# Reading a minibinder's interface with a carrier domain

A serine sits at the start of a helix, between an aspartate and a leucine, on a carrier domain-containing protein from Nocardioidaceae. Beside it runs a hydrophobic patch edged with acidic residues, the site addressed here by an 80-residue helical minibinder. All structures and binding effects described are model predictions, not experimental results.

Target sequence: MTIDTTEATLDRVGEAITDVIGPDHSAGTLTADTLLFGSLPELDSLALVELITVLEDRFGFEMDEDDINAEVFESVGSLAEYVGAQLG

Starting binder: SPAIRAIILELYRVMKVYRKILREEKDEGIKRIARRDLDGFKPKFRKGYRRFIREGDLNIADETIKDIIKFRKFLIRKYL

Predicted starting complex, target first:
């Protein structure tokens, strides 16, 4: 692979986040470094679970409950990395 | 926070049941009722959750968790 597919996954994860919390807050400002908790106040525990289900549906995986942890959900980048690993 | 993680896990389990209902049910009217039940639960959950976050009282977190579990059992009984 000579094309960075992680960047495409980052974009798709960002789209899912925007769909869950609304375009007015997140559109055009999400980067890999954006913290999920603290930087996105609309992303409470329920919205996070809705995000998980959207990602599972769009990417075709089922999240292991042990992976529902602070490390995976630290940032947009860490979540995108996790999602990418599930596809490989 | 162990309490927040437990809340997230129980909410995730509710959503798995809800998605199973939508996947197995073919009647659009019944799917609409299931969506309405979930939409009714959300504000009740958020009220308890916001109070827990504001006050840090683990008893409130425990009651919130119990309400989530009760809702999951309600969905199973009504639709599955």
């Amino acid at each position: 692979m000579t094309i960075d597919t992680t960047e495409a996954t980052l974009d798709r994860v960002g789209e899912a986040i925007t769909d869950v919390i609304g375009p007015d807050h997140s559109a055009g400002t999400l980067t890999a470094d954006t913290l999920l908790f603290g930087s996105l106040p609309e992303l409470d525990s329920l919205a996070l679970v809705e995000l998980i289900t959207v990602l599972e549906d769009r990417f075709g995986f089922e999240m292991d409950e042990d992976d529902i942890n602070a490390e995976v959900f630290e940032s947009v980048g860490s979540l995108a990395e996790y999602v990418g690993a599930q596809l490989g | 926070s162990p309490a927040i993680r437990a809340i997230i896990l129980e909410l995730y389990r509710v959503m798995k049941v809800y998605r199973k209902i939508l996947r197995e049910e073919k009647d659009e009217g019944i799917k609409r009722i299931a969506r309405r039940d979930l939409d009714g639960f959300k504000p009740k959950f958020r009220k308890g959750y916001r109070r827990f976050i504001r006050e840090g009282d683990l008893n409130i977190a425990d009651e919130t968790i119990k309400d989530i579990i009760k809702f999951r059992k309600f969905l199973i009984r009504k639709y599955l």

Each trial edits the current lead, the best design so far, which is initially the starting binder. Edited residues always belong to the binder, and the residues they touch to the target.

## The serine and the acidic rim

The binder's I8, on helix 1, rests against the target's S45 and L48. On helix 2, K42 touches L46 and pairs with E50, while R46 pairs with D44. What follows from I8→L, K42→H and R46→V? Predicted binding is much weaker. L8 meets F73 instead, H42 hydrogen-bonds to D44, and the binder's Y49 lets go of S45. Both salt bridges disappear, which probably contributes.

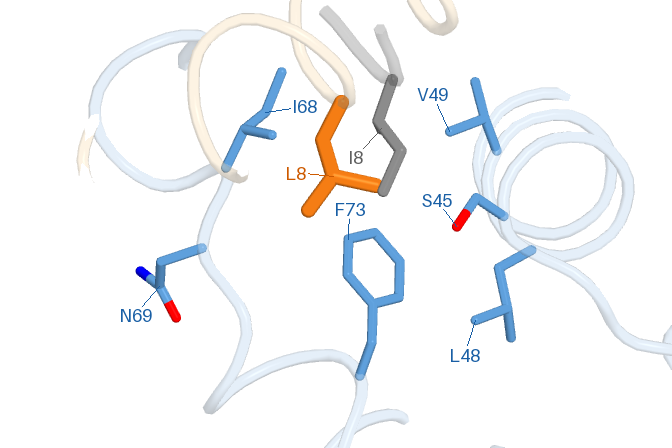
I8→L near target S45, L48 and F73, with the old side chain gray, the new one orange and target residues blue. Here and below, any dashes link polar atoms that lie close in one sampled model; a bond that most other predictions lack is treated as absent in the text.

On helix 1, R5 hydrogen-bonds to the target backbone at E65 and I68. What if R5→A accompanies R46→H, at the salt bridge to D44? The pair comes out far behind in the prediction. A5 hardly reaches I68, while H46 touches L46 and hydrogen-bonds to D44. A mostly neutral histidine may be a poor substitute for arginine beside an acid.

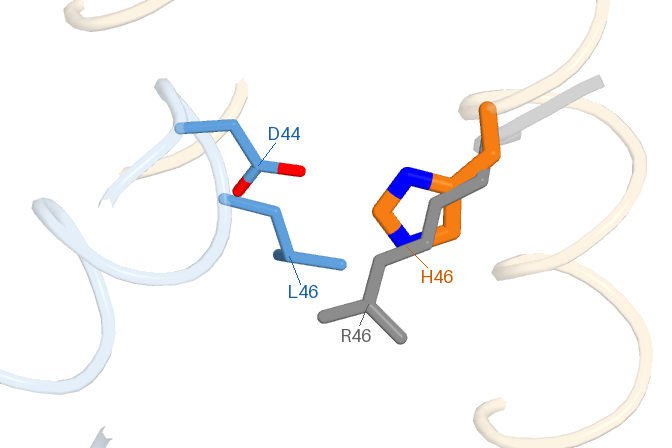
R46→H beside target D44 and L46.

Farther along helix 1, R19 lies against T53 and forms salt bridges with E56 and D57. How does R19→Q fare with K42→M, which replaces the partner of E50? Predicted affinity is much lower. Q19 only grazes T53, and M42 keeps just L46. The binder's K16 picks up E56, but nothing replaces the pairing with E50, a plausible source of the loss.

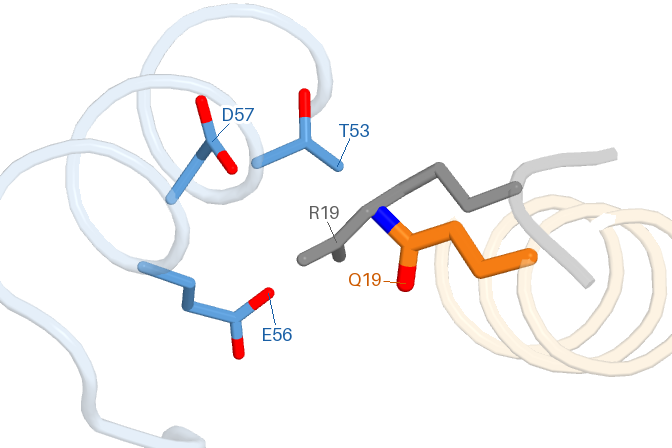
R19→Q with target T53, E56 and D57.

The binder's K16 only skims E62 and E65. Suppose K16→E joins I8→L, beside S45 and L48, and R19→L, beside E56 and D57: what happens? Predicted binding is far weaker, and no reliable bound arrangement emerges. Removing two positive charges and adding a negative one probably suits this acidic surface poorly.

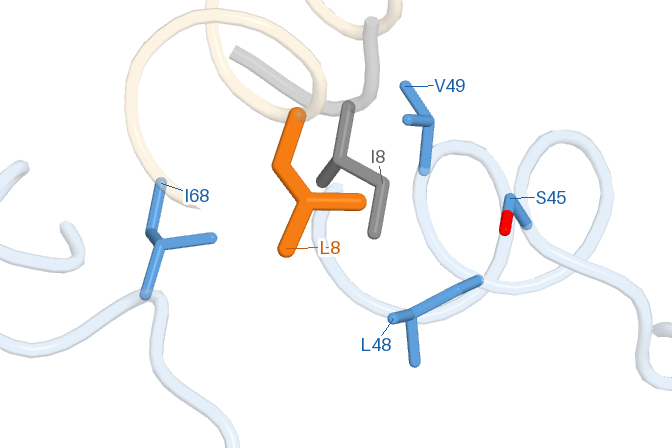
I8→L among target S45, L48, V49 and I68.

## The hydrophobic middle

On helix 1, Y12 lies against V49, I52, E56, E65 and I68, with hydrogen bonds to E56 and the M63 backbone. What does Y12→F do alongside R5→G and R46→M, which replace the arginines holding the target backbone and D44? The set is predicted to weaken binding greatly, leaving the binder's placement uncertain. Three polar anchors go at once, so no single edit can take the blame.

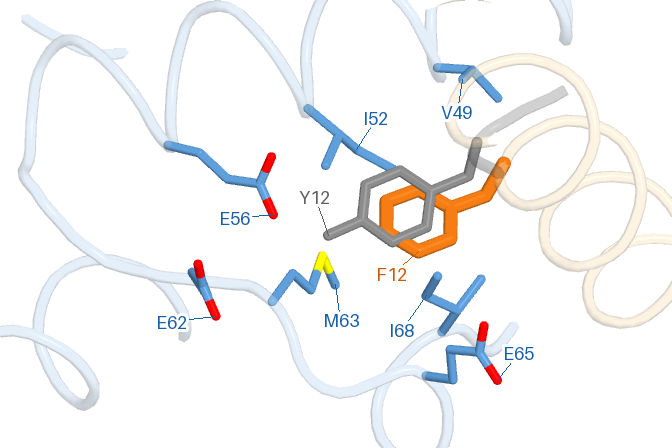
Y12→F with target I52, E56, M63 and I68.

And if Y12→F comes only with F45→I, at a helix 2 residue that leans on L46? Predicted affinity is lower. F12 sits against I52, M63, E65 and I68 without the hydroxyl's bonds, I45 makes no lasting contact, and the binder's Y49 loses its hydrogen bond to S45. The contacts leave open which loss matters.

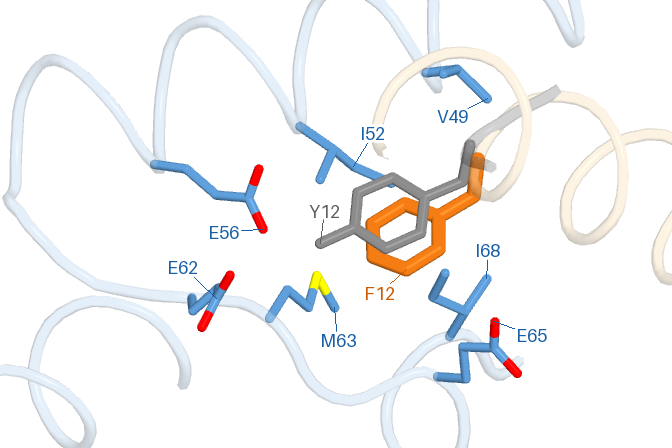
Y12→F facing target I52, M63, E65 and I68.

On helix 1, L11 covers S45, L46 and V49. What comes of L11→M with R5→K and Y12→K, at the two residues that bond to the target backbone? The design falls far behind in the prediction. K5 pairs with D66 and K12 with E56, but K12 no longer reaches V49 or I68, and M11 leaves S45. New salt bridges apparently cannot repay the lost packing and backbone bonds.

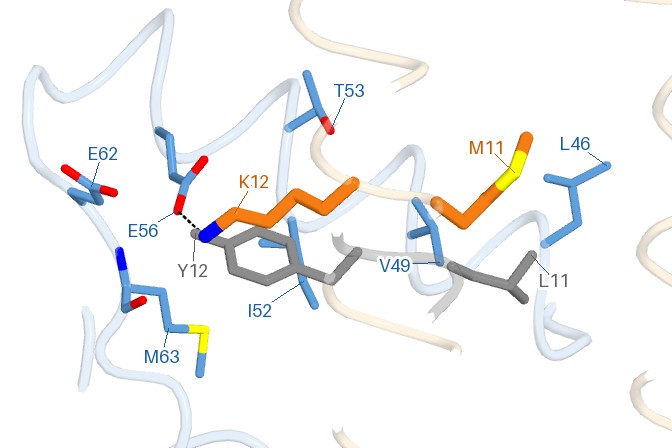
Y12→K and L11→M near target L46, V49, I52 and E56.

Early in helix 1, I4 merely brushes S45. How do I4→T and L11→T, over S45, L46 and V49, compare with the current lead? Predicted binding is weaker. T4 and the binder's I8 gain F37, but T11 retains only V49, and the binder's Y49 loses its bond to S45. Threonine may be too short and polar to cover this patch.

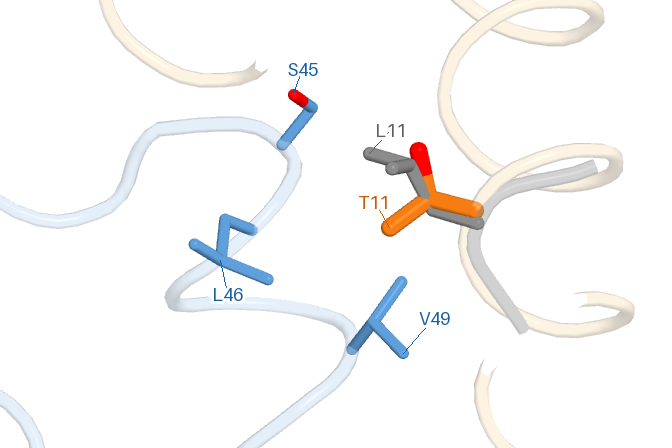
L11→T against target S45, L46 and V49.

What about a larger residue on that same patch, L11→F, together with F45→R next to L46? Predicted affinity is far lower, with no dependable picture of the complex. The ring may crowd the target helix, or the arginine may put charge against a hydrophobic side chain.

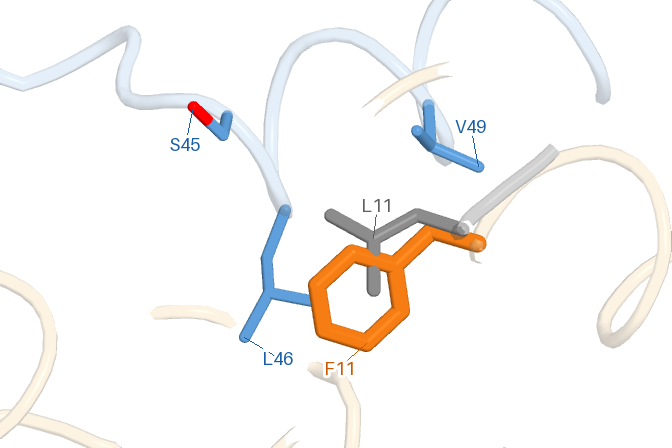
L11→F against target S45, L46 and V49.

On helix 1, M15 touches V49 and T53. What results from M15→L plus I8→T, beside S45 and L48? Predicted binding is essentially unchanged, and the edits are not kept. T8 trades its packing for a hydrogen bond to S45, while L15 holds both old contacts and adds E50. Leucine seems a reasonable stand-in for methionine, though opposing effects could be cancelling.

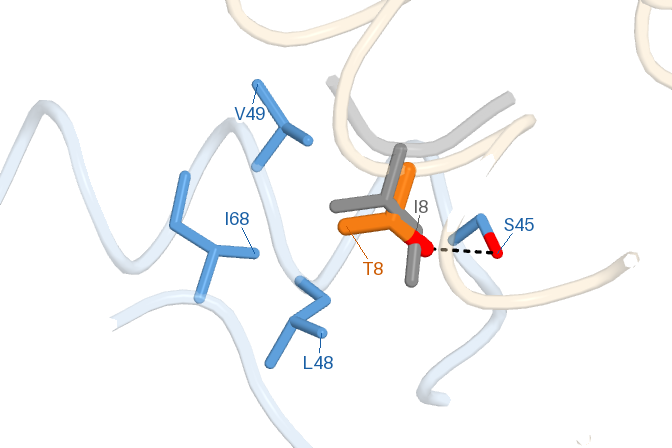
I8→T near target S45 and L48.

Consider R5→Y and Y12→F, at the two backbone-bonding residues, with T64→V on helix 3, which has no stable target contact. Where does this trial land? It comes out about level in the prediction, so the current lead stays. Y5 spreads over F37, N69, A70 and F73, F12 settles against I52, M63, E65 and I68, and V64 remains uninvolved. Aromatic packing plausibly offsets the missing hydrogen bonds.

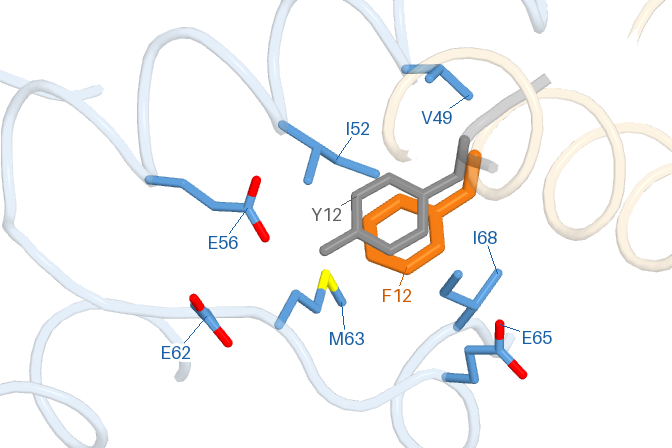
Y12→F amid target I52, M63, E65 and I68.

On helix 2, Y49 touches D44 and hydrogen-bonds to S45. What happens when Y49→L joins M15→S, over V49 and T53, and R19→I, opposite E56 and D57? Predicted binding is much weaker, and the binder cannot be placed with confidence. Serine probably covers too little surface, and neither new hydrophobic side chain can supply its predecessor's polar bonds.

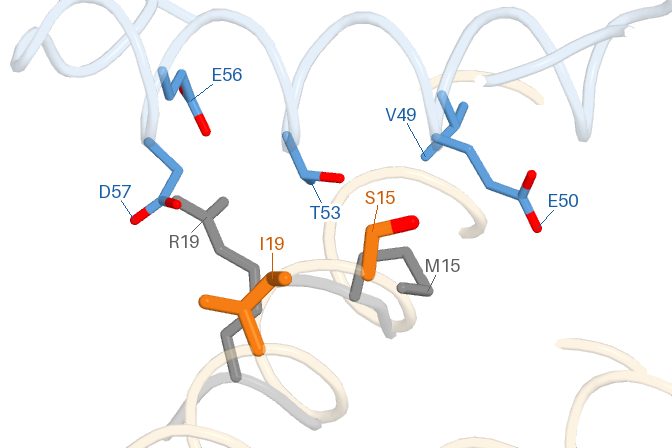
R19→I and M15→S with target V49, T53, E56 and D57.

How does glutamine fare in I4→Q, at the fringe of S45, and M15→Q, over V49 and T53? The pair is predicted to weaken binding. Q4 makes only glancing contacts, and Q15 keeps V49 but loses T53. A polar amide may be a poorer neighbour for valine than methionine is.

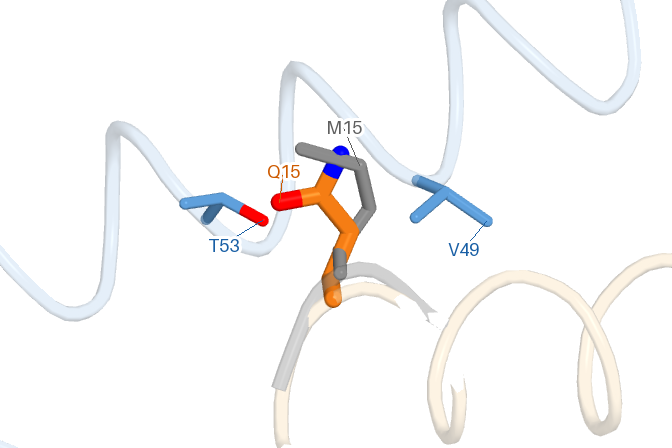
M15→Q beside target V49 and T53.

What of R5→E, by the E65 and I68 backbone, with L11→W and Y12→N, over the stretch from S45 to E56? Predicted affinity is much lower, and there is no trustworthy complex to inspect. Possible causes include an acid near acids, an oversized ring at position 11 and too little hydrophobic surface at position 12.

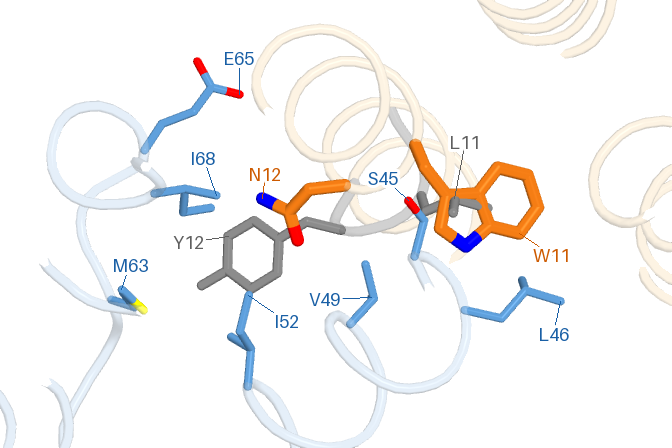
Y12→N and L11→W near target L46, V49, I52 and I68.

## The polar edges and helix 2

On helix 1, R13 forms a salt bridge with E65, as R46 does with D44. What do R13→H and R46→Q bring, along with I4→S near S45? They come out far behind in the prediction. H13 still hydrogen-bonds to E65, but Q46 scarcely reaches D44 and S4 holds nothing. Losing two charge pairs is the likeliest explanation.

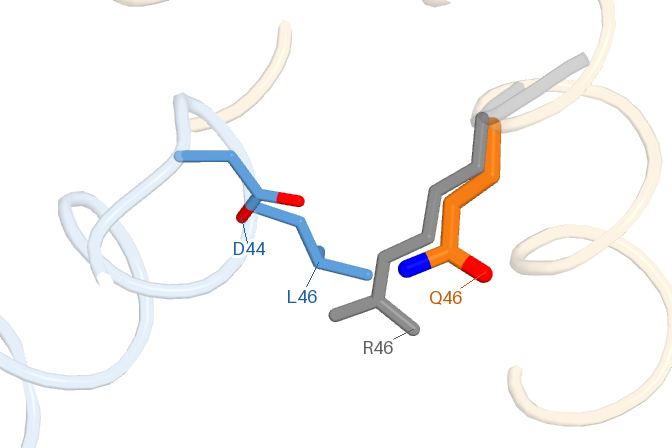
R46→Q beside target D44 and L46.

Neither G40 on helix 2 nor I76 on helix 3 touches the target consistently. What is the effect of G40→D and I76→E? Predicted affinity is about the same, and neither edit is carried forward. Both new acids stay clear of the target, suggesting that negative charge is tolerated away from the interface.

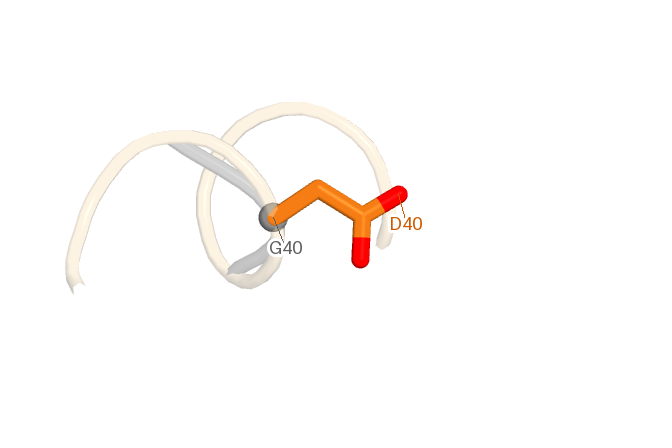
G40→D, with no target residue near enough to draw.

What if R19→Q, opposite T53, E56 and D57, is combined with Y49→E, against D44 and S45? Predicted binding is stronger, and this design becomes the current lead. E49 hydrogen-bonds to both the side chain and the backbone of S45, despite the like charge of nearby D44. Exposed backbone amides at the start of a helix often welcome a carboxylate, which may explain the gain, although the edit is never tested alone. Q19 just skims T53, while the binder's K16 takes over E56 and its F45 gains S45.

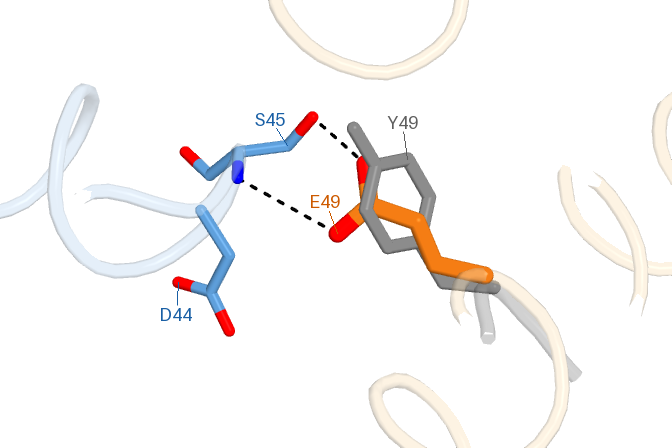
Y49→E beside target D44 and S45.

## From the serine to the neighbouring loop

In the current lead, I8 touches S45 and L48, R13 pairs with E65, and E49 bonds to S45. How do I8→H, R13→N and E49→R fare? They are predicted to weaken binding sharply. R49 keeps a hydrogen bond to S45, but H8 makes little contact and N13 none that lasts. The binder shifts and its R5 loses the backbone bonds, suggesting that the disturbance spreads beyond the edited sites.

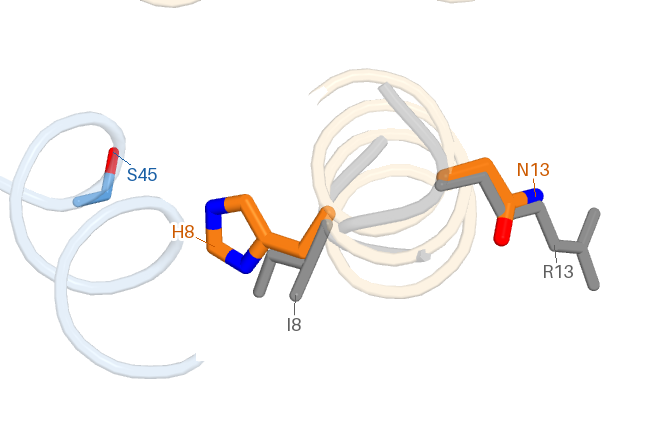
I8→H and R13→N with target S45, the old binder overlaid on the new pose.

R5 and Y12 still bond to the target backbone in the current lead, and F45 rests on S45 and L46. What do R5→Y, Y12→F and F45→W produce? Predicted affinity is higher, and all three edits are kept. Y5 covers F37, I68, N69, A70 and F73, F12 meets I52, M63, E65 and I68, and the binder's I8 adds F37 and I68. A broader hydrophobic contact is a plausible reason. Yet the same edits at positions 5 and 12 come out level in the earlier trial with T64→V, so W45 or the inherited Q19 and E49 may matter. W45 has no stable target contact to explain a contribution.

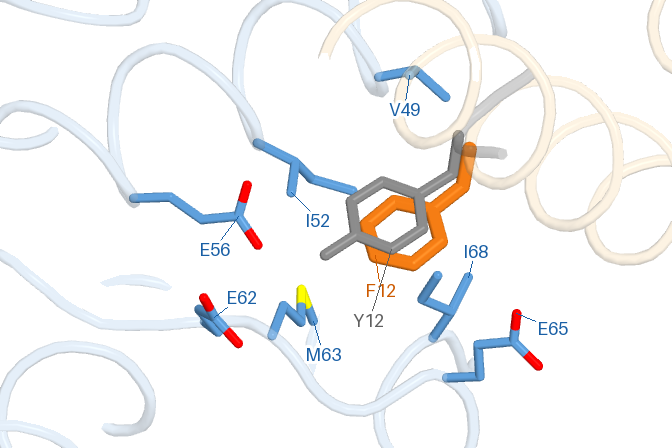
Y12→F surrounded by target I52, M63, E65 and I68.

## The interface as a whole

The best design carries R5→Y, Y12→F, R19→Q, F45→W and Y49→E. Its interface is modelled with confidence, and its predicted binding is much stronger than the starting binder's.

Final sequence: SPAIYAIILELFRVMKVYQKILREEKDEGIKRIARRDLDGFKPKWRKGERRFIREGDLNIADETIKDIIKFRKFLIRKYL

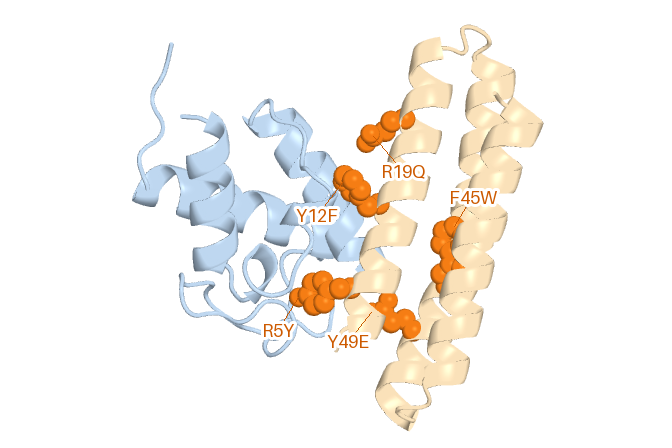
The final complex, with the target pale blue, the binder pale orange and side chains that differ from the start as orange spheres.

The predictions favor a hydrophobic face on binder helix 1: tyrosine at 5 against the target's F37 and F73, an aromatic ring at 12 against I52 and I68, and medium-sized nonpolar residues at 8, 11 and 15 along the helix bearing S45 and V49. Around that face, they favor positive residues at binder positions 13, 16, 42 and 46, paired with the target's E65, E56, E50 and D44 respectively, and a hydrogen-bond acceptor such as glutamate at 49 for S45. Position 19 can do without its charge, and its glutamine ends up hydrogen-bonded to the target's T53.

Because the edits come in groups, these preferences are inferences. The predictions argue against removing the positive charges at binder positions 42 and 46, putting a small polar residue or a bulky ring at 11, making 15 polar, and giving up the ring at 12.